The starting design was an 87-residue minibinder against the intracellular proteinase inhibitor BsuPI domain-containing protein of Exiguobacterium.

Target sequence, possibly one domain of the protein: MKRLVFILLLLSVCLAGCQEKKQQATTTTNEPIRIAVKTTKQDDMMQLDISLTNPNDHSVNVTYPSSQRFQAQLIDAKQHVTYDFEKEQVFTQAIEKDTFTKHETKQYTVELPISSLGDSTEVRVSTIRQFKGASAKQTTDQQMIDSK

Starting design: GPDVVIRFKDKDGKERKAKMNVSIENGKIKKVEHQPPKKPIPDDKATEVEKIKEPDKSGDVLIVQYRGDNFAFVYKDGKLRVYLLEN

Predicted structure:
Amino acid sequence: MKRLVFILLLLSVCLAGCQEKKQQATTTTNEPIRIAVKTTKQDDMMQLDISLTNPNDHSVNVTYPSSQRFQAQLIDAKQHVTYDFEKEQVFTQAIEKDTFTKHETKQYTVELPISSLGDSTEVRVSTIRQFKGASAKQTTDQQMIDSK
Amino acid sequence: GPDVVIRFKDKDGKERKAKMNVSIENGKIKKVEHQPPKKPIPDDKATEVEKIKEPDKSGDVLIVQYRGDNFAFVYKDGKLRVYLLEN
Repeated sequence: MKRLVFILLLLSVCLAGCQEKKQQATTTTNEPIRIAVKTTKQDDMMQLDISLTNPNDHSVNVTYPSSQRFQAQLIDAKQHVTYDFEKEQVFTQAIEKDTFTKHETKQYTVELPISSLGDSTEVRVSTIRQFKGASAKQTTDQQMIDSK
Repeated sequence: GPDVVIRFKDKDGKERKAKMNVSIENGKIKKVEHQPPKKPIPDDKATEVEKIKEPDKSGDVLIVQYRGDNFAFVYKDGKLRVYLLEN
């Protein structure tokens, strides 16, 4: 009888402790928008698939001053930029507002000829704007370019 | 969409050539894309771009940025023209 009561009391304390930890963690800093890149070679082209993800449990908003959505660069083994997508792409001068709902991922695709890769070994992408409701931290991703 | 091959002097004074693909629907310019060339662009295939302060708004106009310079793409009467905008 006393061991059963002791076990029930231990379970009650454990549950209360867990609940207090969960309640204590209700205030968090907003997470930044995350960026990822995947490269695919097909025929004589390399395709970059870029994703922007809102990891927050609430909507975030952005105002873009142009049609640019991300920055991308090709990098050689010495860390030199060999191809700058911001310079090589054309961007419409139009202000566009966008909303990322909670946990939403938006995807973008760009292509370039494989002949434009030169000595590049790496693709680097980064966020370019502040997202209202997300952390101000710029985020990046990198992908090694498969030589074959 | 039609391709436009342009020659211009950039903001640093350097001569550049570029191929652009233009998407036009119902008399309106929808998109301009740089088409990285697979081969060097011959000089006789590029049209010199005129510098202007402001495009004539009687046609459809799309303002784009390329390599830090602003361009006006103008579509009027079935003809596409490209201008480099002065700062």

All structures and binding outcomes described here were predicted, not measured.

The binder's fourth strand lay along a target loop, with Ile63 and Gln65 making backbone hydrogen bonds to target Gln93 and Phe91. Binder Met20, Val32, Val64 and Tyr66 gathered around target Val90. On one side, binder His34 and Arg67 met Glu88 in a target helix; on the other, binder Leu62 touched target Thr92.

## Variant 1: p.Tyr66Phe

The first mutation removed the hydroxyl from binder Tyr66, which rested against target Glu88 and Val90. Predicted binding was essentially unchanged, and the starting design was retained. Phenylalanine kept the same contacts, suggesting that the ring sufficed in this setting.

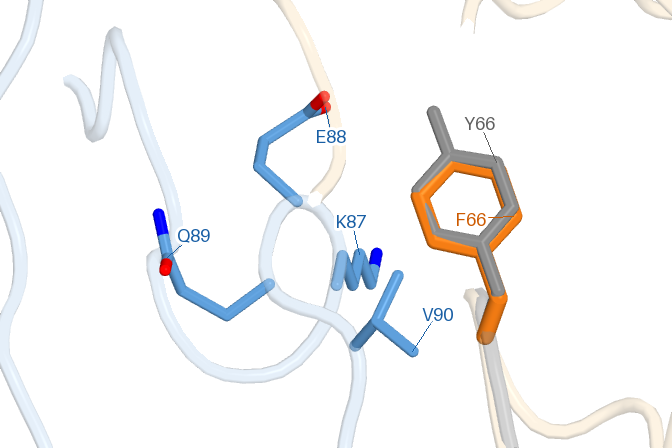
The p.Tyr66Phe site, with the old side chain gray, the new one orange and target Lys87 to Val90 blue. The close-ups each come from a single predicted structure, whose polar contacts are dashed; the discussion ignores those that don't recur across predictions.

## Variant 2: p.His34Lys + p.Gln35Val + p.Asn70Leu

Binder His34, in strand 3, touched target Glu88 and hydrogen-bonded to its backbone. Binder Gln35, in a loop, had no steady contact, while Asn70, in strand 5, hydrogen-bonded to target Gln93. With all three replaced, the design ended up a stronger predicted binder and became the best design so far.

Lys34 kept the backbone bond and added a salt bridge to target Glu88, and binder Leu70 and Gln65 packed against target Gln93. Charge pairing and packing may both have helped, but their contributions were not separated.

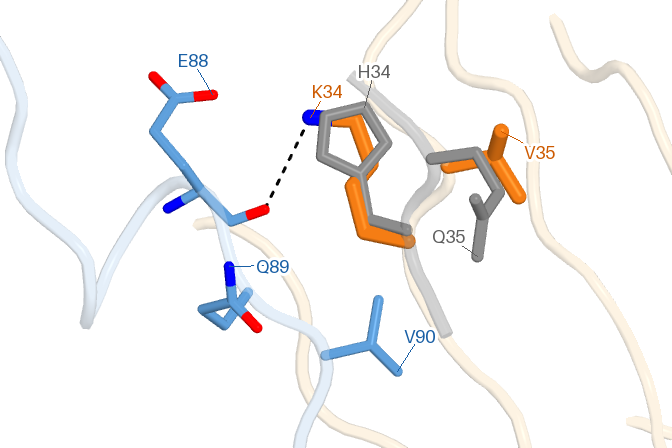
Mutations p.His34Lys + p.Gln35Val beside target Glu88, Gln89 and Val90.

## Variant 3: p.Thr47Val + p.Glu48Asp + p.Leu70Asn

Binder loop residues Thr47 and Glu48 had no lasting target contact, whereas Leu70 lay against target Gln93. This variant's modelled grip was looser than that of variant 2, and it was set aside. Asn70 only grazed target Gln93. Binder Arg67 gained a backbone bond to target Lys87, but Val32 and Lys34 lost their interactions with target Val90 and Glu88. Losing leucine's packing was a plausible cause, although the loop mutations could have contributed.

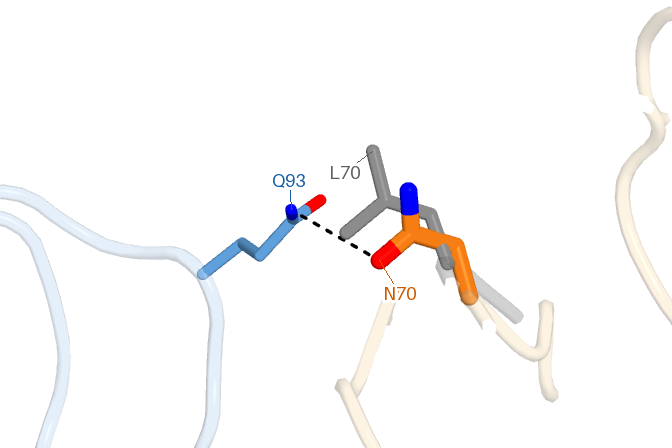
Mutation p.Leu70Asn beside target Gln93.

## Variant 4: p.Val32Thr

Binder Val32, in strand 3, touched target Val90. Changing it to threonine hurt predicted binding badly, and valine stayed. The contact itself survived. Threonine has nearly valine's shape but carries a hydroxyl in place of a methyl, so the penalty may have come from putting a polar group in a hydrophobic cluster.

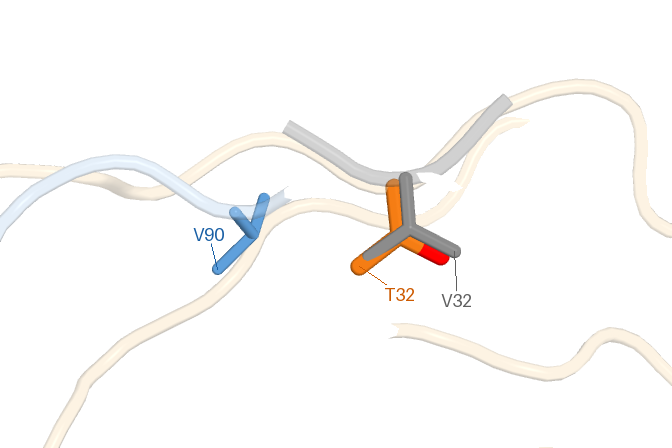
Mutation p.Val32Thr beside target Val90.

## Variant 5: p.Ile63Leu + p.Gln65Val + p.Leu70Thr

Binder Ile63, Gln65 and Leu70 all leaned on target Gln93, and Gln65 also hydrogen-bonded to it. Swapping in the new residues gave a weaker predicted binder, which was dropped. Backbone pairing persisted, but Val65 could not supply the side-chain hydrogen bond and Thr70 scarcely reached target Gln93. Binder Lys34 traded its salt bridge for contact with target Val90, which Val32 no longer touched. A poorer fit around target Gln93 probably contributed.

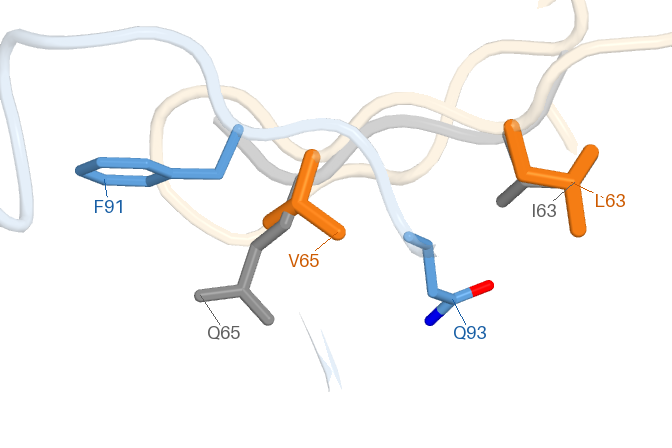
Mutations p.Ile63Leu + p.Gln65Val with target Phe91 and Gln93.

## Variant 6: p.Tyr66Phe

Binder Tyr66, still against target Glu88 and Val90, was again changed to phenylalanine, now in variant 2. The computed grip was looser than before, and tyrosine stayed. Phe66 touched target Val90 but no longer Glu88. The contrast with variant 1 suggested that the effect depended on the surrounding residues.

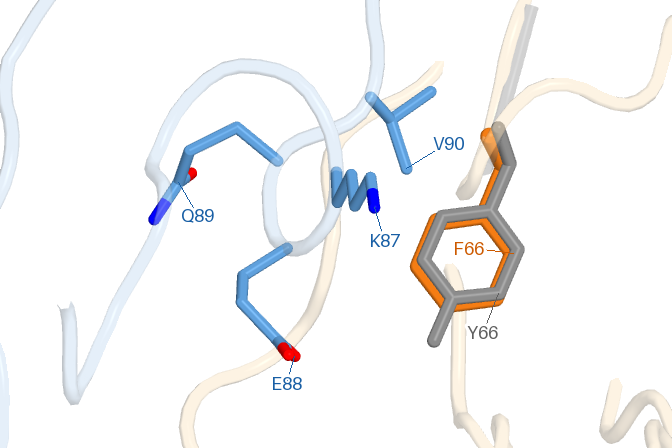
Mutation p.Tyr66Phe with target Lys87 to Val90.

## Variant 7: p.Lys34Leu

Binder Lys34 engaged both the backbone and the carboxylate of target Glu88. Leucine here greatly hurt predicted binding and was rejected. It packed against target Glu88 and Val90, but a hydrocarbon side chain can form neither a hydrogen bond nor a salt bridge, and packing apparently could not compensate.

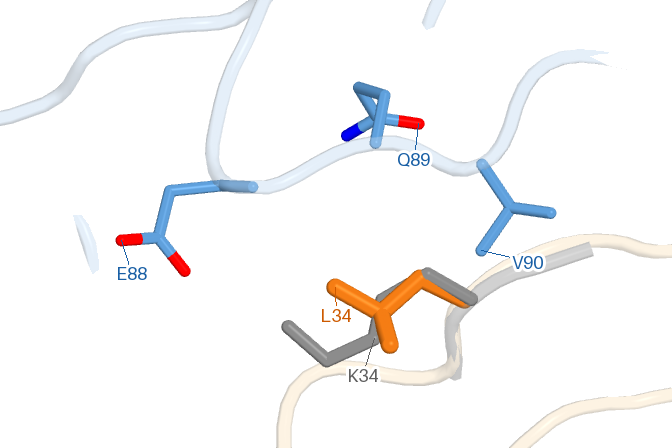
Mutation p.Lys34Leu with target Glu88, Gln89 and Val90.

## Variant 8: p.Met20Arg + p.Leu62Ile + p.Arg67Glu

Binder Met20 touched target Val90, and Leu62 touched target Thr92. Binder loop residue Arg67 lay against target Lys87 and formed a salt bridge with target Glu88. With these swaps the design ended up a far weaker predicted binder and was discarded. It could not be placed reliably on the target, so its contacts were unknown. A charge in the hydrophobic cluster and repulsion from target Glu88 were both possible causes.

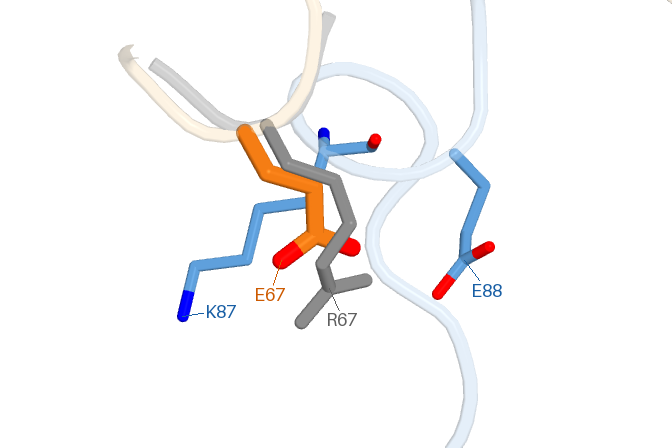
Mutation p.Arg67Glu, overlaid on the earlier design's pose, with target Lys87 and Glu88.

## Variant 9: p.Tyr66Trp

This mutation enlarged the ring of binder Tyr66, beside target Glu88 and Val90. The variant's predicted grip was looser, leaving variant 2 the best design so far. Trp66 still touched target Val90 and hydrogen-bonded to the backbone of target Lys87 and Glu88, but binder Lys34 lost its bonds to that glutamate. The bulky indole may have displaced a more valuable interaction.

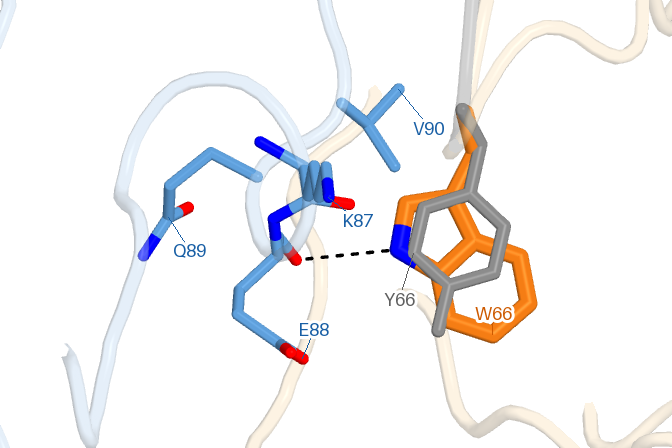
Mutation p.Tyr66Trp with target Lys87 to Val90.

## Variant 10: p.Met20Leu + p.Val64Met + p.Leu70Val

Binder Met20 contacted target Val90, Val64 contacted target Val90 and Thr92, and Leu70 contacted target Gln93. Replacing them hurt modelled binding, and none of the mutations was kept. Leu20 and Val70 hardly reached their partners, and Met64 retained only target Val90, which binder Lys34 now touched instead of Val32. All the replacements were hydrophobic, so side-chain length and shape seemed to matter too.

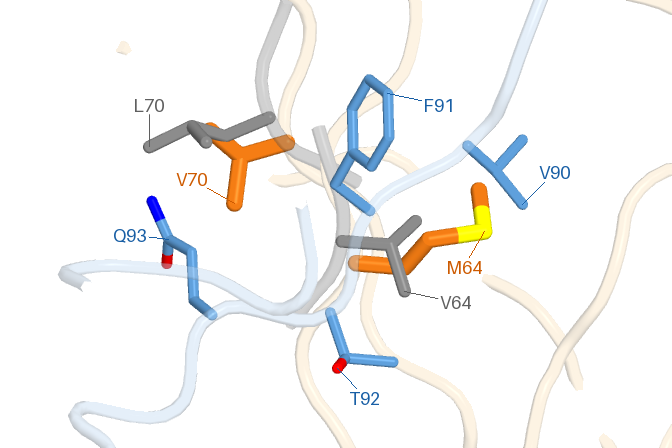
Mutations p.Val64Met + p.Leu70Val with target Val90 to Gln93.

## Variant 11: p.Lys34His + p.Ile63Pro + p.Gln65Arg

Binder Lys34 bonded to target Glu88, while Ile63 and Gln65 paired with the target loop and touched its Gln93. Swapping all three produced a weaker predicted binder, which was not pursued. His34 kept the backbone bond and touched target Val90 but lacked the salt bridge. Target Gln93 lost its hydrogen bond from binder position 65 and its contact with binder Leu70. Backbone pairing survived, although proline may have strained the strand. No single mutation could be blamed.

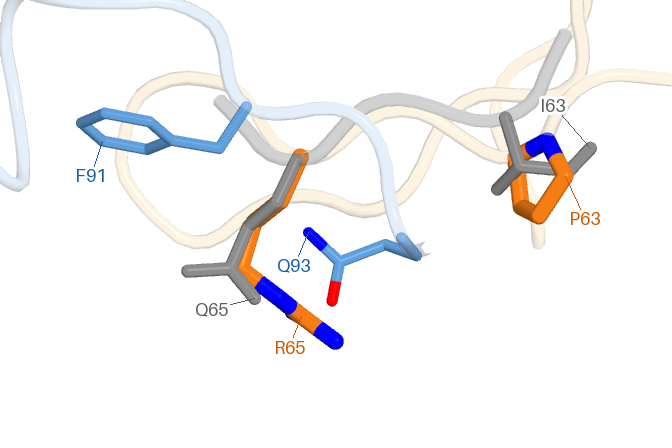
Mutations p.Ile63Pro + p.Gln65Arg with target Phe91 and Gln93.

## Variant 12: p.Met20Pro

Binder Met20 reached target Val90 from strand 2. The proline variant's computed grip was far looser, and methionine stayed. No dependable binding arrangement emerged. Proline lacks a backbone amide hydrogen and fits strands poorly, so it may have disturbed the fold as well as the packing.

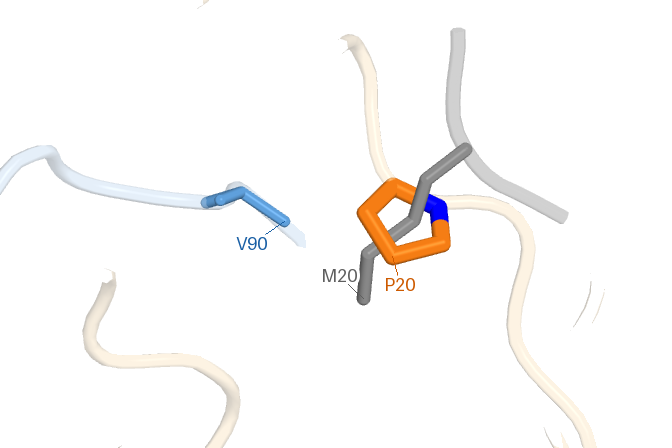
Mutation p.Met20Pro, overlaid on the earlier design's pose, with target Val90.

## Variant 13: p.Gln65Arg + p.Tyr66Phe + p.Gly68Asp

Binder Gln65 bonded to target Phe91 and Gln93, Tyr66 touched target Glu88 and Val90, and loop residue Gly68 had no steady partner. Together, the mutations helped predicted binding, and this became the best design so far.

Arg65 and Phe66 largely preserved the old contacts, apart from the hydrogen bond to target Gln93, and Asp68 made no steady contact. Binder Lys34 gained packing against target Gln89 and Val90, while Val32 lost its contact. These shifts did not clearly explain the gain.

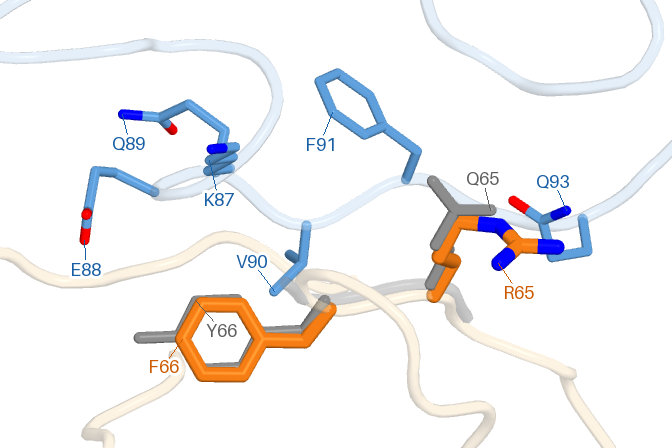
Mutations p.Gln65Arg + p.Tyr66Phe with target Lys87 to Phe91 and Gln93.

## Variant 14: p.Asp69Leu

Binder Asp69, in strand 5, had no steady contact with the target. With leucine swapped in, the design ended up a stronger predicted binder than variant 13 and replaced it as the best design so far.

Leu69 also stayed off the target, but binder Arg65 gained a hydrogen bond to target Ser66 and a salt bridge to target Glu86, and Val32 regained target Val90. Binder Lys34 lost its recent packing, and Lys38 lost a salt bridge to target Asp44. The benefit was presumably indirect, perhaps because leucine steadied the strand or because removing a nearby negative charge freed Arg65.

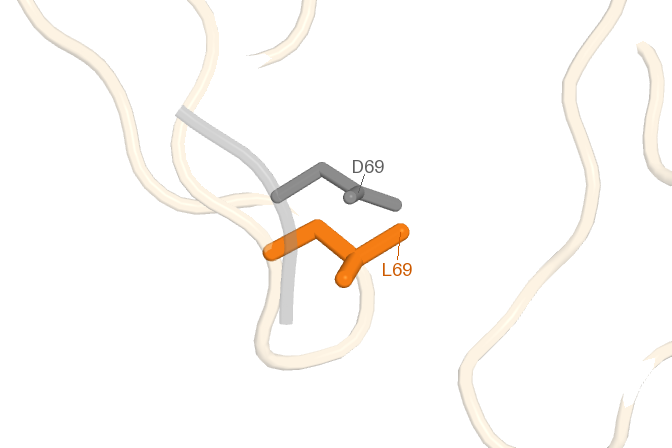
Mutation p.Asp69Leu, with no target residue near enough to be drawn.

## Variant 15: p.Asn21Ser + p.Arg65Lys + p.Asp68Gly

Binder Arg65 now engaged target Ser66, Gln68, Glu86, Phe91 and Gln93. Binder Asn21, in strand 2, had no steady partner, and Asp68 sat near the like charge of target Glu86. This variant's predicted grip was far looser, and it was discarded. Lys65 kept only the backbone bond to target Phe91, while Ser21 and Gly68 made no lasting contact. Losing arginine's network probably outweighed any relief of repulsion.

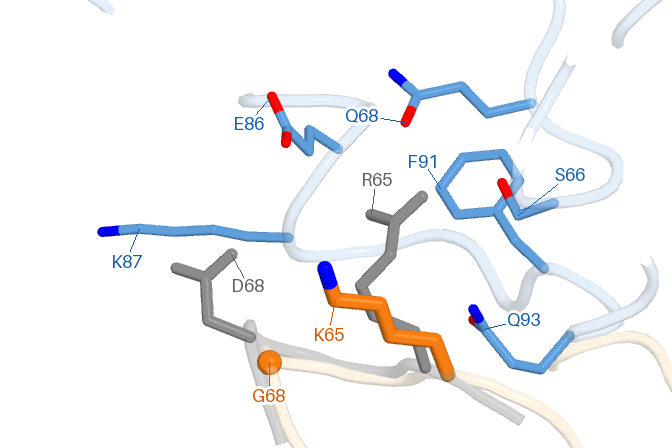
Mutations p.Arg65Lys + p.Asp68Gly with target Ser66, Gln68, Glu86, Lys87, Phe91 and Gln93.

## Variant 16: p.Arg65Gln

Here binder Arg65, with the same set of partners, was changed alone. Restoring glutamine hurt predicted binding severely, so arginine stayed. Gln65 retained the backbone bond to target Phe91 and packing on target Gln93, and binder Val64 gained contact with target Thr92, but the salt bridge and side-chain hydrogen bonds vanished. Arginine's long reach and charged, branched tip appeared to suit this polar patch.

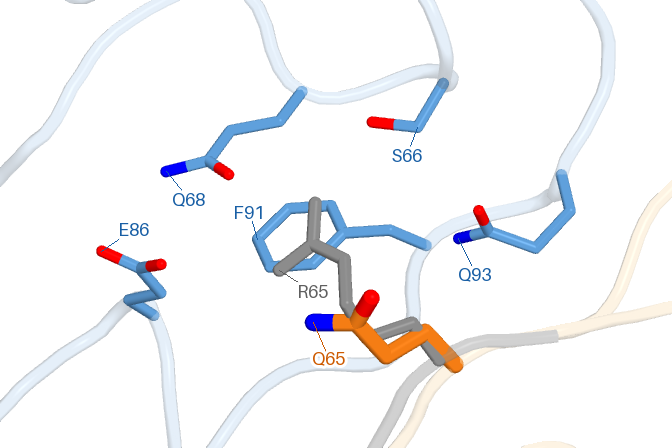
Mutation p.Arg65Gln with target Ser66, Gln68, Glu86, Phe91 and Gln93.

## Variant 17: p.Lys34Tyr

Binder Lys34 still held target Glu88 by a hydrogen bond and a salt bridge. Swapping in tyrosine left a weaker predicted binder, and lysine was retained. Tyr34 lay against target Val90 instead. Binder Phe66 gained contact with target Gln89, but Arg65 lost its salt bridge to target Glu86. As with leucine, packing seemed a poor substitute for charge pairing.

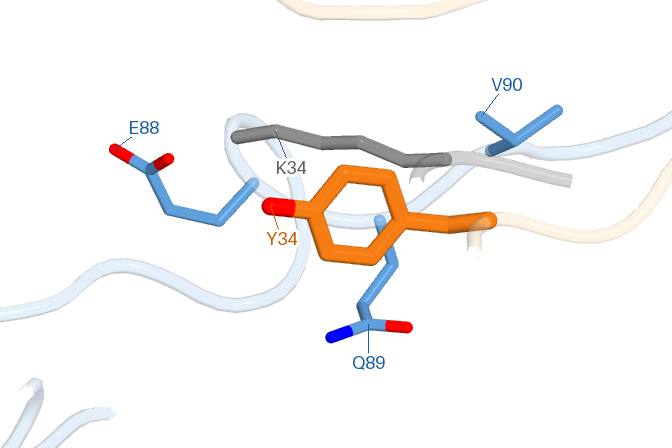
Mutation p.Lys34Tyr with target Glu88, Gln89 and Val90.

## Variant 18: p.Phe66Tyr

This mutation returned the hydroxyl to binder Phe66, which rested on target Glu88 and Val90. The modelled grip was about as tight as before, and phenylalanine was kept. Tyrosine made the same contacts, suggesting that the hydroxyl mattered little in this background.

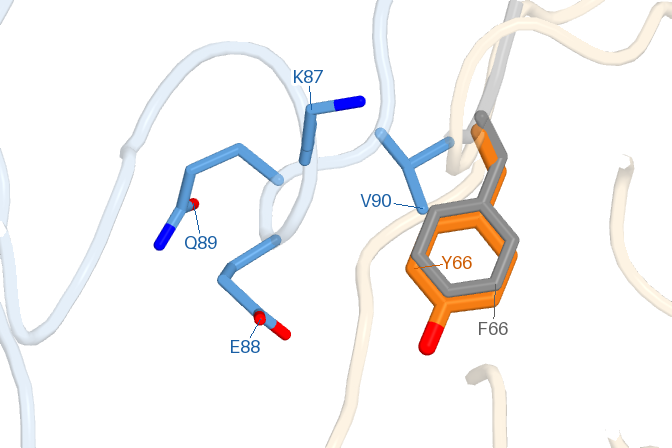
Mutation p.Phe66Tyr with target Lys87 to Val90.

## The final design

The best design overall was variant 14, predicted to bind far better than the start, with a confidently modelled interface. It carried p.His34Lys + p.Gln35Val + p.Gln65Arg + p.Tyr66Phe + p.Gly68Asp + p.Asp69Leu + p.Asn70Leu.

Final sequence: GPDVVIRFKDKDGKERKAKMNVSIENGKIKKVEKVPPKKPIPDDKATEVEKIKEPDKSGDVLIVRFRDLLFAFVYKDGKLRVYLLEN

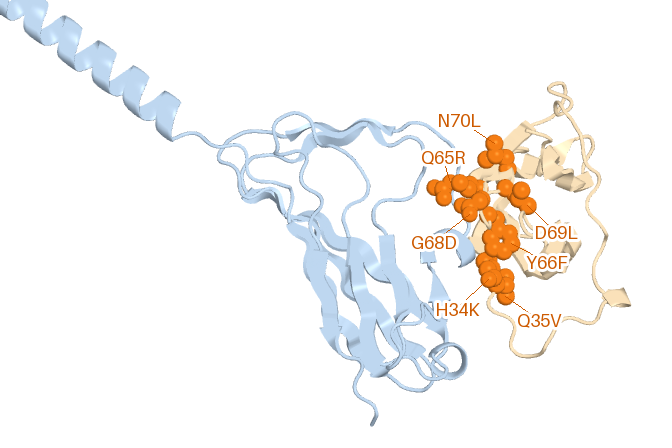
The final complex, with the target pale blue, the binder pale orange and side chains that differ from the start as orange spheres.

The predictions favored a binder strand paired through positions 63 and 65 with the backbone of target Gln93 and Phe91. Around target Val90 they favored a hydrophobic cluster of binder Met20, Val32, Val64 and phenylalanine or tyrosine at 66. Positive binder side chains flanked it: Lys34 and Arg67 for target Glu88, and Arg65 for target Glu86 and its polar neighbors. Leucine appeared to suit binder position 70, against target Gln93, and was preferred to aspartate at 69 despite making no steady contact.

The predictions argued against threonine at binder position 32, proline at 20, tryptophan at 66 and uncharged replacements for Lys34 or, in the final background, Arg65. Shorter side chains at 70, lysine at 65, arginine at 20 and glutamate at 67 also looked best avoided, although that evidence came only from combined mutations.